# Designing a minibinder against CutA

The target is the divalent-cation tolerance protein CutA from Streptomyces.

Target sequence: MTDICAVRFTAPDAEWLGSFVRSLAGDRLCAVGHVSPVGSIYMWQDEVHDTGEALATLSTVPSRAPEIIARTKCEHPYVVPSIITMPINDATPDYRSWVIEQSSPA

Starting binder sequence: GKNLEAAEEVVELIEELEDEGLPQREIQRRSIKFYKEKLGERFSDEELLEIARERLKRAEDLSEYQERLFRMAARFRERKLQ

Co-folded model of the target and the binder:
């Protein structure tokens, strides 16, 4: 069991994604969200496709992840968004403490 | 009115892309681009918000992709206009 985790998902539009991540951080659901461009390569109907997207990687605590997932499923333009959580096995002590502090209710 | 006519342009685009068999990621990428660029040339952010809100009043007539597009468009502009 780890005391911090990452939440990762993609979206089709970077401006929407930035606005959404800003709202999560403002609500203290995550300490930070990194937003970057990404190319998604996948199989669809027996063909390989690629799509330009935006990727969000959030640092938060496990107790906040269910709310992040629920809000993403509610607001996301995809019917089935590709959202996953990943344990953070190690981090510098100051970063870990900061993530816990910023992901705690006010 | 002009808001429902603009919304129907988006509805028809998504239907056309679904008929082509495109994956959802590409459908939404193209439909969001259309909303932002083509409708954005004709309408302000406040008007784009109202276009989405008016269409969502009859959301039962929308596919899942169409409904999510309009919900996303409204939510984005609600935050932007705060």
């Amino acid at each position: 069991m780890t005391d911090i985790c990452a939440v990762r998902f993609t979206a089709p539009d970077a401006e929407w994604l930035g606005s959404f991540v800003r709202s999560l951080a403002g609500d203290r659901l995550c300490a930070v969200g990194h937003v970057s461009p990404v190319g998604s390569i996948y199989m669809w109907q027996d063909e390989v496709h690629d799509t330009g997207e935006a990727l969000a990687t959030l640092s938060t605590v496990p107790s906040r992840a269910p709310e992040i997932i629920a809000r993403t499923k509610c607001e996301h333009p995809y019917v089935v968004p590709s959202i996953i959580t990943m344990p953070i096995n190690d981090a510098t002590p100051d970063y870990r403490s900061w993530v816990i502090e910023q992901s705690s209710p006010a | 009115g002009k808001n429902l006519e603009a919304a129907e342009e988006v509805v028809e685009l998504i239907e056309e892309l679904e008929d082509e068999g495109l994956p959802q990621r590409e459908i939404q990428r193209r439909s969001i681009k259309f909303y932002k660029e083509k409708l954005g040339e004709r309408f302000s952010d406040e008007e784009l918000l109202e276009i989405a809100r008016e269409r969502l009043k009859r959301a039962e007539d929308l596919s899942e992709y169409q409904e999510r597009l309009f919900r996303m468009a409204a939510r984005f502009r609600e935050r932007k206009l705060q």

No experiment stands behind these structures or binding outcomes; all are computed predictions.

## Step 1

Problem: The binder takes Leu22 to Val, Glu64 to Asp and Met72 to Arg. Loop residue Leu22 grazes target Trp44; on helix 4, Glu64 touches target Val79, and Met72 rests against target Trp16 and Pro77. Do these replacements gain affinity?

Solution: No, predicted affinity falls sharply, so the starting design remains the incumbent, the best so far. No reliable binding mode emerges, perhaps because arginine brings charge to a nonpolar patch, though no replacement is tested alone.

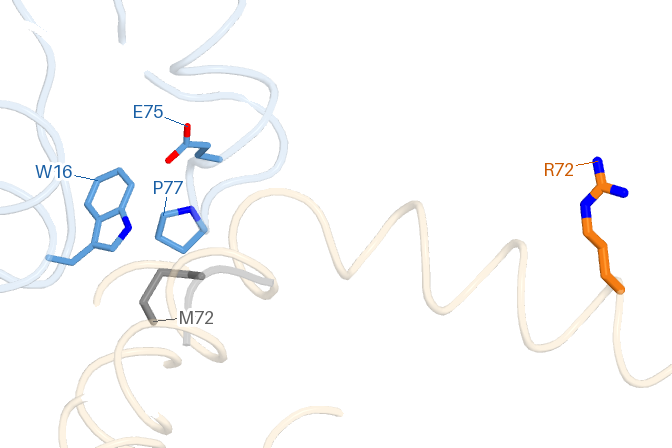
Met72 to Arg on the incumbent's pose, with the old side chain gray, the new one orange, and target Trp16, Glu75 and Pro77 blue. The close-ups each come from a single predicted structure, whose polar contacts are dashed; only those that persist from model to model count as bonds in the text.

## Step 2

Problem: Binder Arg68, on helix 4, hydrogen-bonds to the target backbone at Lys73 and His76 and lies against Pro77 and Val79. True or false: the Arg68 to Glu variant binds less tightly than the incumbent.

Solution: True, it is predicted to bind far less tightly. Its placement is uncertain, plausibly because glutamate is shorter and cannot donate those hydrogen bonds.

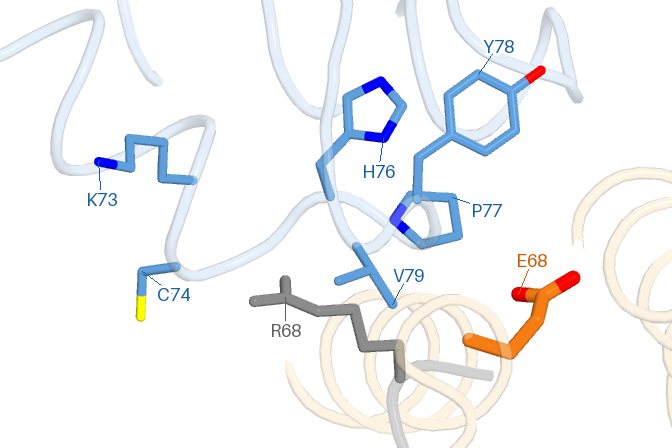
Arg68 to Glu, overlaid beside target Lys73, His76, Pro77 and Val79.

## Step 3

Problem: Binder Arg25, on helix 2, nestles against target Tyr42, Thr51 and Tyr78 and forms a salt bridge with Glu53. Where does Arg25 to Thr stand relative to the incumbent?

Solution: Far behind in predicted binding, with no dependable complex. Small, neutral threonine probably loses both the packing and the charge pairing.

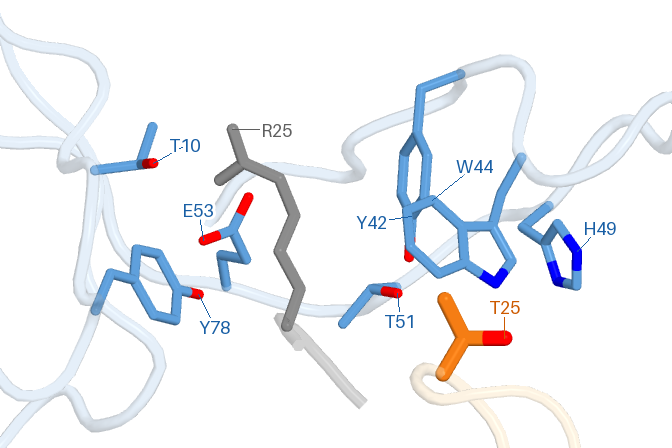
Arg25 to Thr, overlaid beside target Tyr42, Thr51, Glu53 and Tyr78.

## Step 4

Problem: Binder loop residue Pro23 touches target Tyr42, Trp44 and His49. On helix 4, Phe76 covers target Glu15, Trp16 and Ser19, while Arg79 touches target Ser23 and pairs with Glu75. Would Pro23 to Ser, Phe76 to Lys and Arg79 to Lys give a better binder?

Solution: No, a much worse one is predicted, without a clear docking position. Removing two rings may cost nonpolar packing, but the three effects cannot be separated.

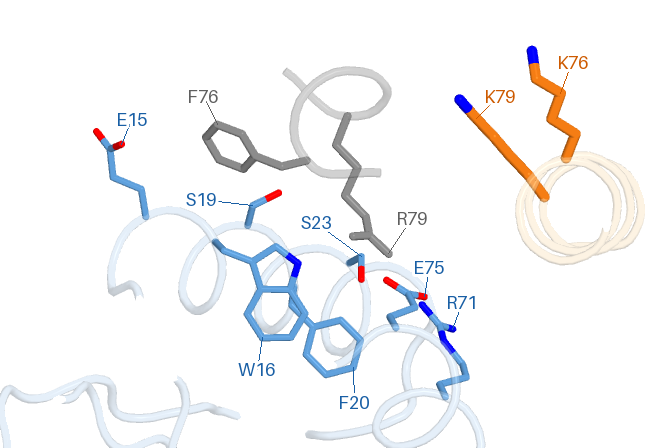
Phe76 to Lys and Arg79 to Lys, overlaid beside target Trp16, Ser19, Ser23 and Glu75.

## Step 5

Problem: Binder Lys36, on helix 2, forms salt bridges with target Asp13 and Glu15. Is Lys36 to Tyr a gain-of-affinity replacement?

Solution: No, it greatly reduces computed affinity. The tyrosine meets target Trp16 instead, and the binder shifts. Its Arg25 and Gln28 gain hydrogen bonds to the target backbone, but its Gln24 loses target Tyr78 and Val79, and its Pro23 loses target Tyr42. The salt bridges probably help hold the binder in register.

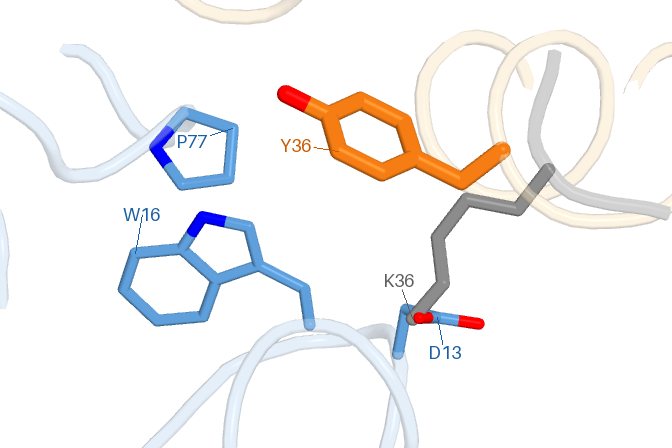
Lys36 to Tyr in the variant's pose, beside target Asp13, Trp16 and Pro77.

## Step 6

Problem: Binder Ile32, on helix 2, contacts target Pro12, Asp13 and Pro77; binder Glu64 meets target Val79, and binder Phe76 the target's Trp16 patch. True or false: combining Ile32 to Lys, Glu64 to Phe and Phe76 to Val weakens binding.

Solution: True, modelled binding is far weaker, and the arrangement is unresolved. Charge beside the prolines and a smaller side chain beside the tryptophan could both contribute.

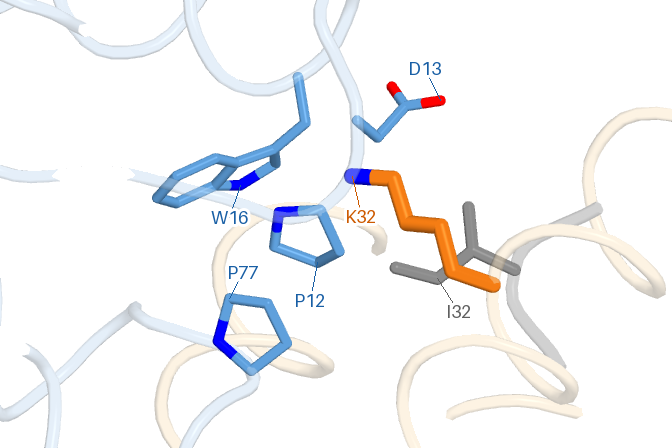
Ile32 to Lys, overlaid beside target Pro12, Asp13 and Pro77.

## Step 7

Problem: Binder Arg25 pairs with target Glu53 alongside two target tyrosines. Where does Arg25 to Phe stand against the incumbent?

Solution: Far behind in computed binding, with no trustworthy placement. An aromatic ring might suit those tyrosines, but apparently cannot substitute for a flexible chain ending in positive charge.

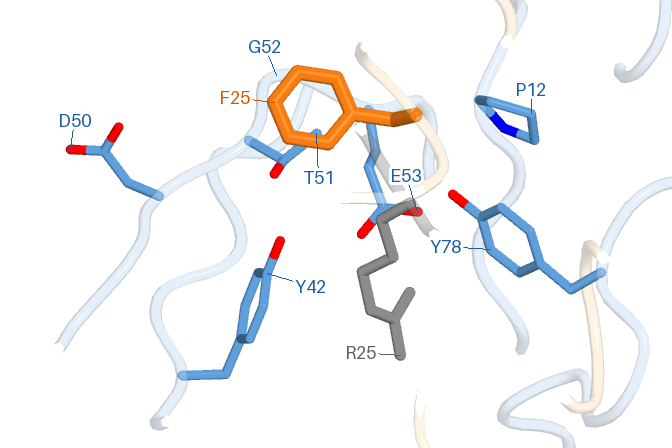
Arg25 to Phe, overlaid beside target Tyr42, Glu53 and Tyr78.

## Step 8

Problem: On binder helix 4, Arg75 and Arg79 both pair with target Glu75, and Glu64 touches target Val79. Would Glu64 to Val, Arg75 to His and Arg79 to Trp make a better binder?

Solution: No, the prediction is much worse, and no convincing complex forms. Losing both salt bridges is a plausible cause, although the replacements are confounded.

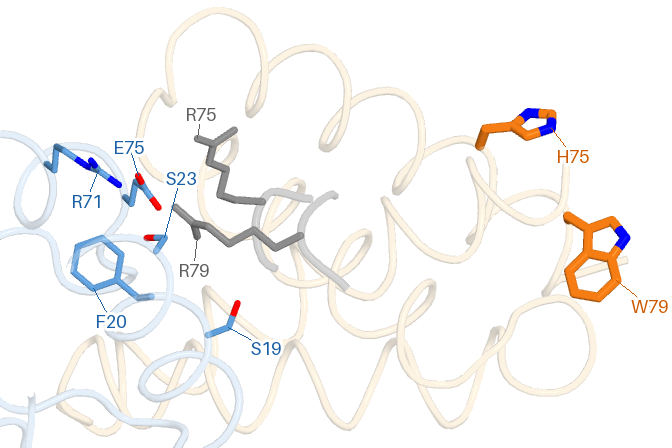
Arg79 to Trp and Arg75 to His, overlaid beside target Ser23, Arg71 and Glu75.

## Step 9

Problem: Binder Gln28, on helix 2, lies against target Pro12 and Tyr78 and hydrogen-bonds to the backbone of Pro77. Does Gln28 to Leu gain affinity?

Solution: No, expected affinity drops steeply, leaving the binding geometry uncertain. Leucine cannot make that hydrogen bond and may offer too little packing in exchange.

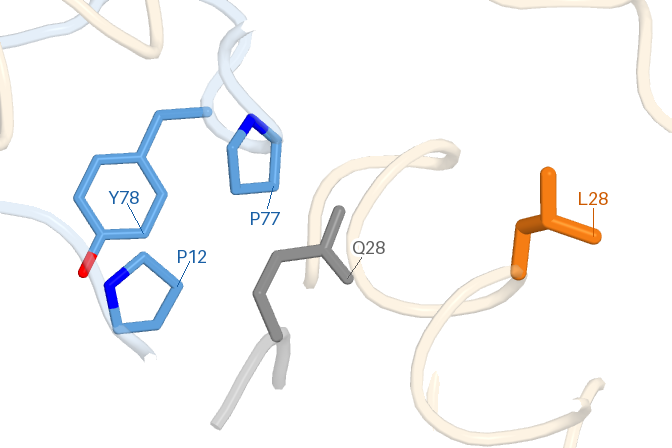
Gln28 to Leu, overlaid beside target Pro12, Pro77 and Tyr78.

## Step 10

Problem: Binder Ile32 touches target Pro12, Asp13 and Pro77; binder Lys36 and Arg75 pair with target carboxylates. True or false: Ile32 to Lys, Lys36 to Tyr and Arg75 to Lys together loosen binding.

Solution: True, predicted binding is far looser, with no settled orientation. The tyrosine already fares badly alone and may be enough to explain this.

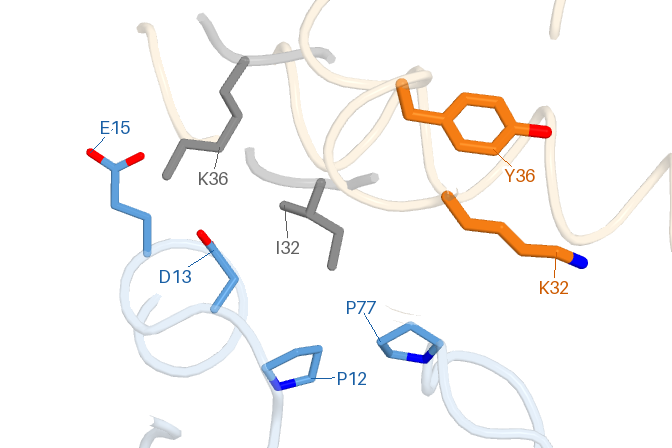
Ile32 to Lys and Lys36 to Tyr, overlaid beside target Pro12, Asp13 and Glu15.

## Step 11

Problem: Binder Tyr35, on helix 2, makes no consistent target contact. Where does Tyr35 to Phe stand relative to the incumbent?

Solution: Ahead in predicted binding, so it becomes the incumbent. Phe35 also lacks a lasting contact, but binder Gln24 gains a hydrogen bond to the backbone of target Val80. Removing the hydroxyl may adjust the binder's own packing; the contacts do not establish the cause.

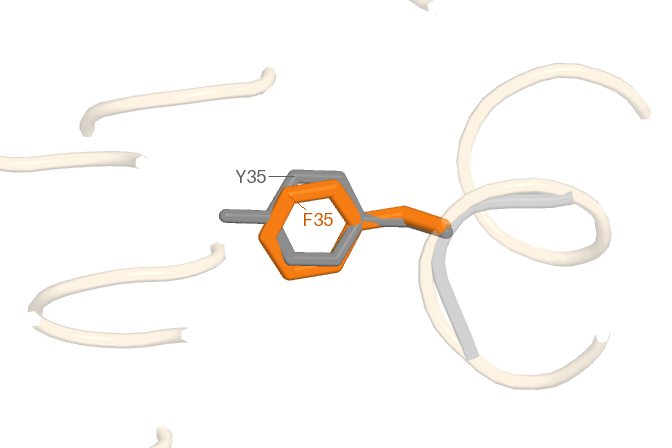
Tyr35 to Phe, with no target residue close enough to draw.

## Step 12

Problem: Binder Arg25 still contacts target Tyr42, Thr51, Glu53 and Tyr78. Would adding Arg25 to Tyr to the Phe35 incumbent give a better binder?

Solution: No, a far worse one is expected, and it cannot be placed reliably. Tyrosine's hydroxyl can hydrogen-bond, but probably cannot replace the salt bridge.

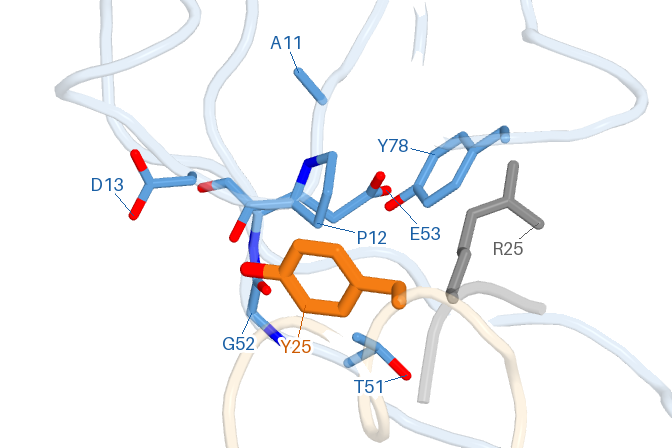
Arg25 to Tyr, overlaid beside target Thr51, Glu53 and Tyr78.

## Step 13

Problem: Binder Lys36 now leans on target Asp13 while pairing with it and Glu15. Is Lys36 to His a gain-of-affinity replacement?

Solution: No, modelled affinity is much lower, and the interface is poorly defined. Histidine is shorter and mostly neutral, so, like tyrosine, it probably leaves this acidic pair unsatisfied.

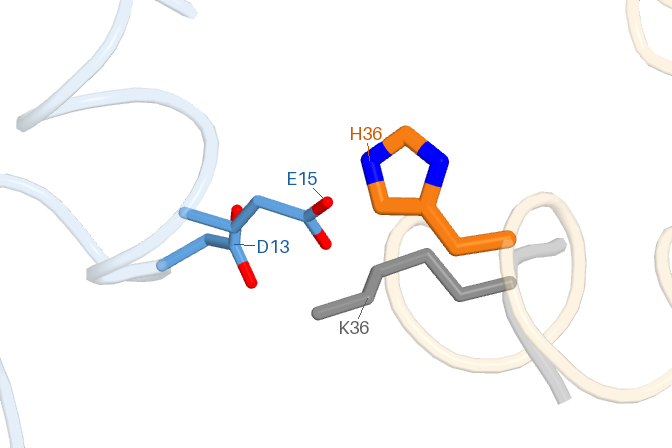
Lys36 to His beside target Asp13 and Glu15.

## Step 14

Problem: Binder Arg25 and Arg79 pair with target Glu53 and Glu75, respectively; Tyr65, on binder helix 4, touches target Val79. True or false: Arg25 to Asn, Tyr65 to Phe and Arg79 to Glu together weaken binding.

Solution: True, computed binding weakens greatly, with no credible fit. Two salt bridges become impossible, and the new glutamate may repel target Glu75, though no single cause is isolated.

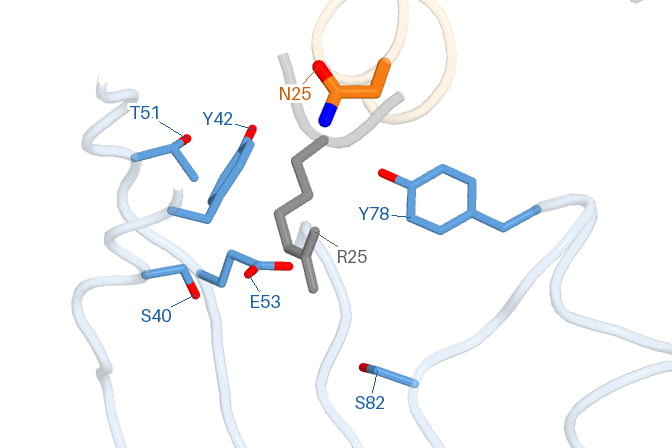
Arg25 to Asn beside target Tyr42, Thr51, Glu53 and Tyr78.

## Step 15

Problem: Binder Arg79 touches target Ser23 and pairs with Glu75, but sits near the target's positive Arg71. Where does Arg79 to Phe stand against the incumbent?

Solution: Far behind in predicted binding, with its position in doubt. The salt bridge apparently matters more than relief from the neighbouring like charge.

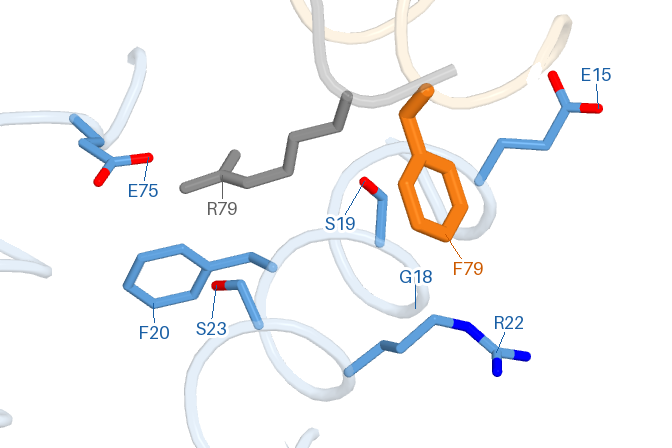
Arg79 to Phe, overlaid beside target Phe20, Ser23 and Glu75.

## Step 16

Problem: Binder Gln28 contacts target Pro12, Pro77 and Tyr78, and binder Ile32 contacts target Pro12, Asp13 and Pro77. Arg77, on binder helix 4, has no regular target partner. Would Gln28 to Phe, Ile32 to Phe and Arg77 to Tyr give a better binder?

Solution: Yes, a better binder is predicted, and all three join Phe35 in the incumbent. Phe28 keeps glutamine's packing partners without its hydrogen bond, Phe32 lies against target Asp13 and Trp16, and Tyr77 makes no persistent contact.

Binder Met72 gains target Pro12, and binder Arg68 gains a backbone hydrogen bond at target Pro77 while losing one at Lys73. Binder Gln24 loses its bond to target Val80, and binder Glu64 leaves target Val79. Broad aromatic faces plausibly suit the target's proline and aromatic rings, but no replacement can take individual credit.

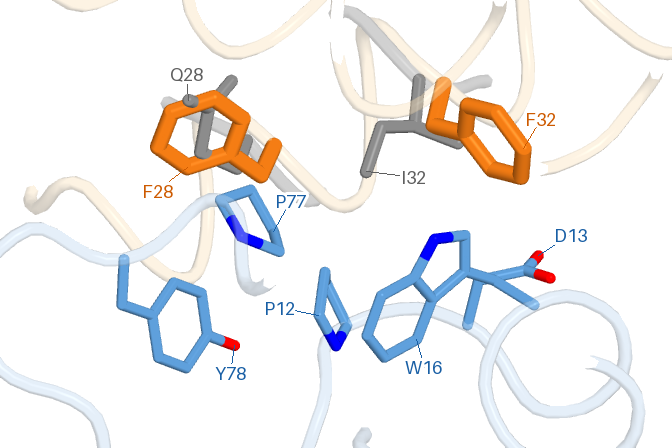
Gln28 to Phe and Ile32 to Phe beside target Pro12, Trp16, Pro77 and Tyr78.

## Step 17

Problem: Binder Arg68 now hydrogen-bonds to the target backbone at Pro77 and Tyr78 and rests against Pro77 and Val79. Does Arg68 to Tyr gain affinity?

Solution: No, predicted affinity falls sharply, and the incumbent stays. The tyrosine keeps only the packing against target Pro77. Binder Met72 gains a backbone hydrogen bond to target Trp16, and binder Arg79 moves from target Ser23 to Ser19 and Phe20. These gains apparently cannot repay the loss of arginine's hydrogen bonds.

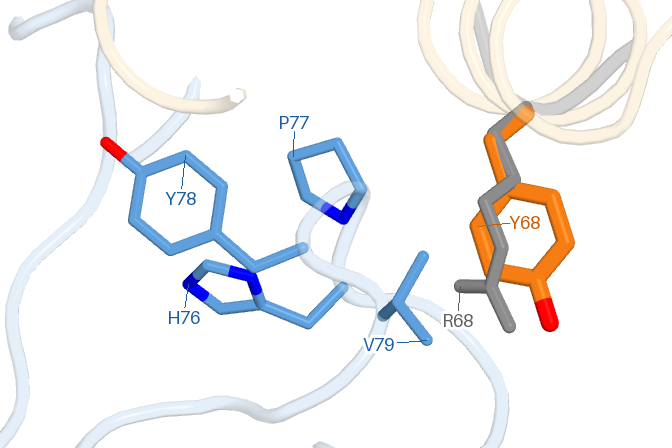
Arg68 to Tyr beside target Pro77, Tyr78 and Val79.

## What the target wants

The best design comes from step 16 and carries Gln28 to Phe, Ile32 to Phe, Tyr35 to Phe and Arg77 to Tyr. Its predicted binding is far better than the starting design's, and its interface is modelled with confidence.

Final sequence: GKNLEAAEEVVELIEELEDEGLPQREIFRRSFKFFKEKLGERFSDEELLEIARERLKRAEDLSEYQERLFRMAARFYERKLQ

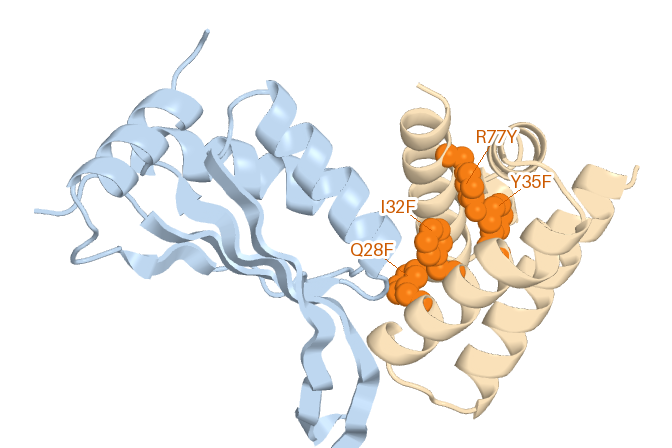
The final complex, with the target pale blue, the binder pale orange and the changed side chains as orange spheres.

The predictions favor long, positive binder side chains facing the target's acids: Arg25 at Glu53, Lys36 at Asp13 and Glu15, and Arg79 at Glu75. They also favor binder Arg68 as a hydrogen-bond donor to the target loop around Pro77.

Between these anchors, they favor nonpolar packing by binder Phe28, Phe32, Met72 and Phe76 across target Pro12, Trp16, Pro77 and Tyr78, with binder Pro23 against target Tyr42 and Trp44, although this evidence comes from combined replacements. Away from direct contact, phenylalanine is preferred to tyrosine at binder position 35.

They disfavor neutralizing or reversing the anchors' charge, even with large aromatic rings, and placing leucine at binder position 28. More tentatively, they argue against adding charge to the nonpolar patch.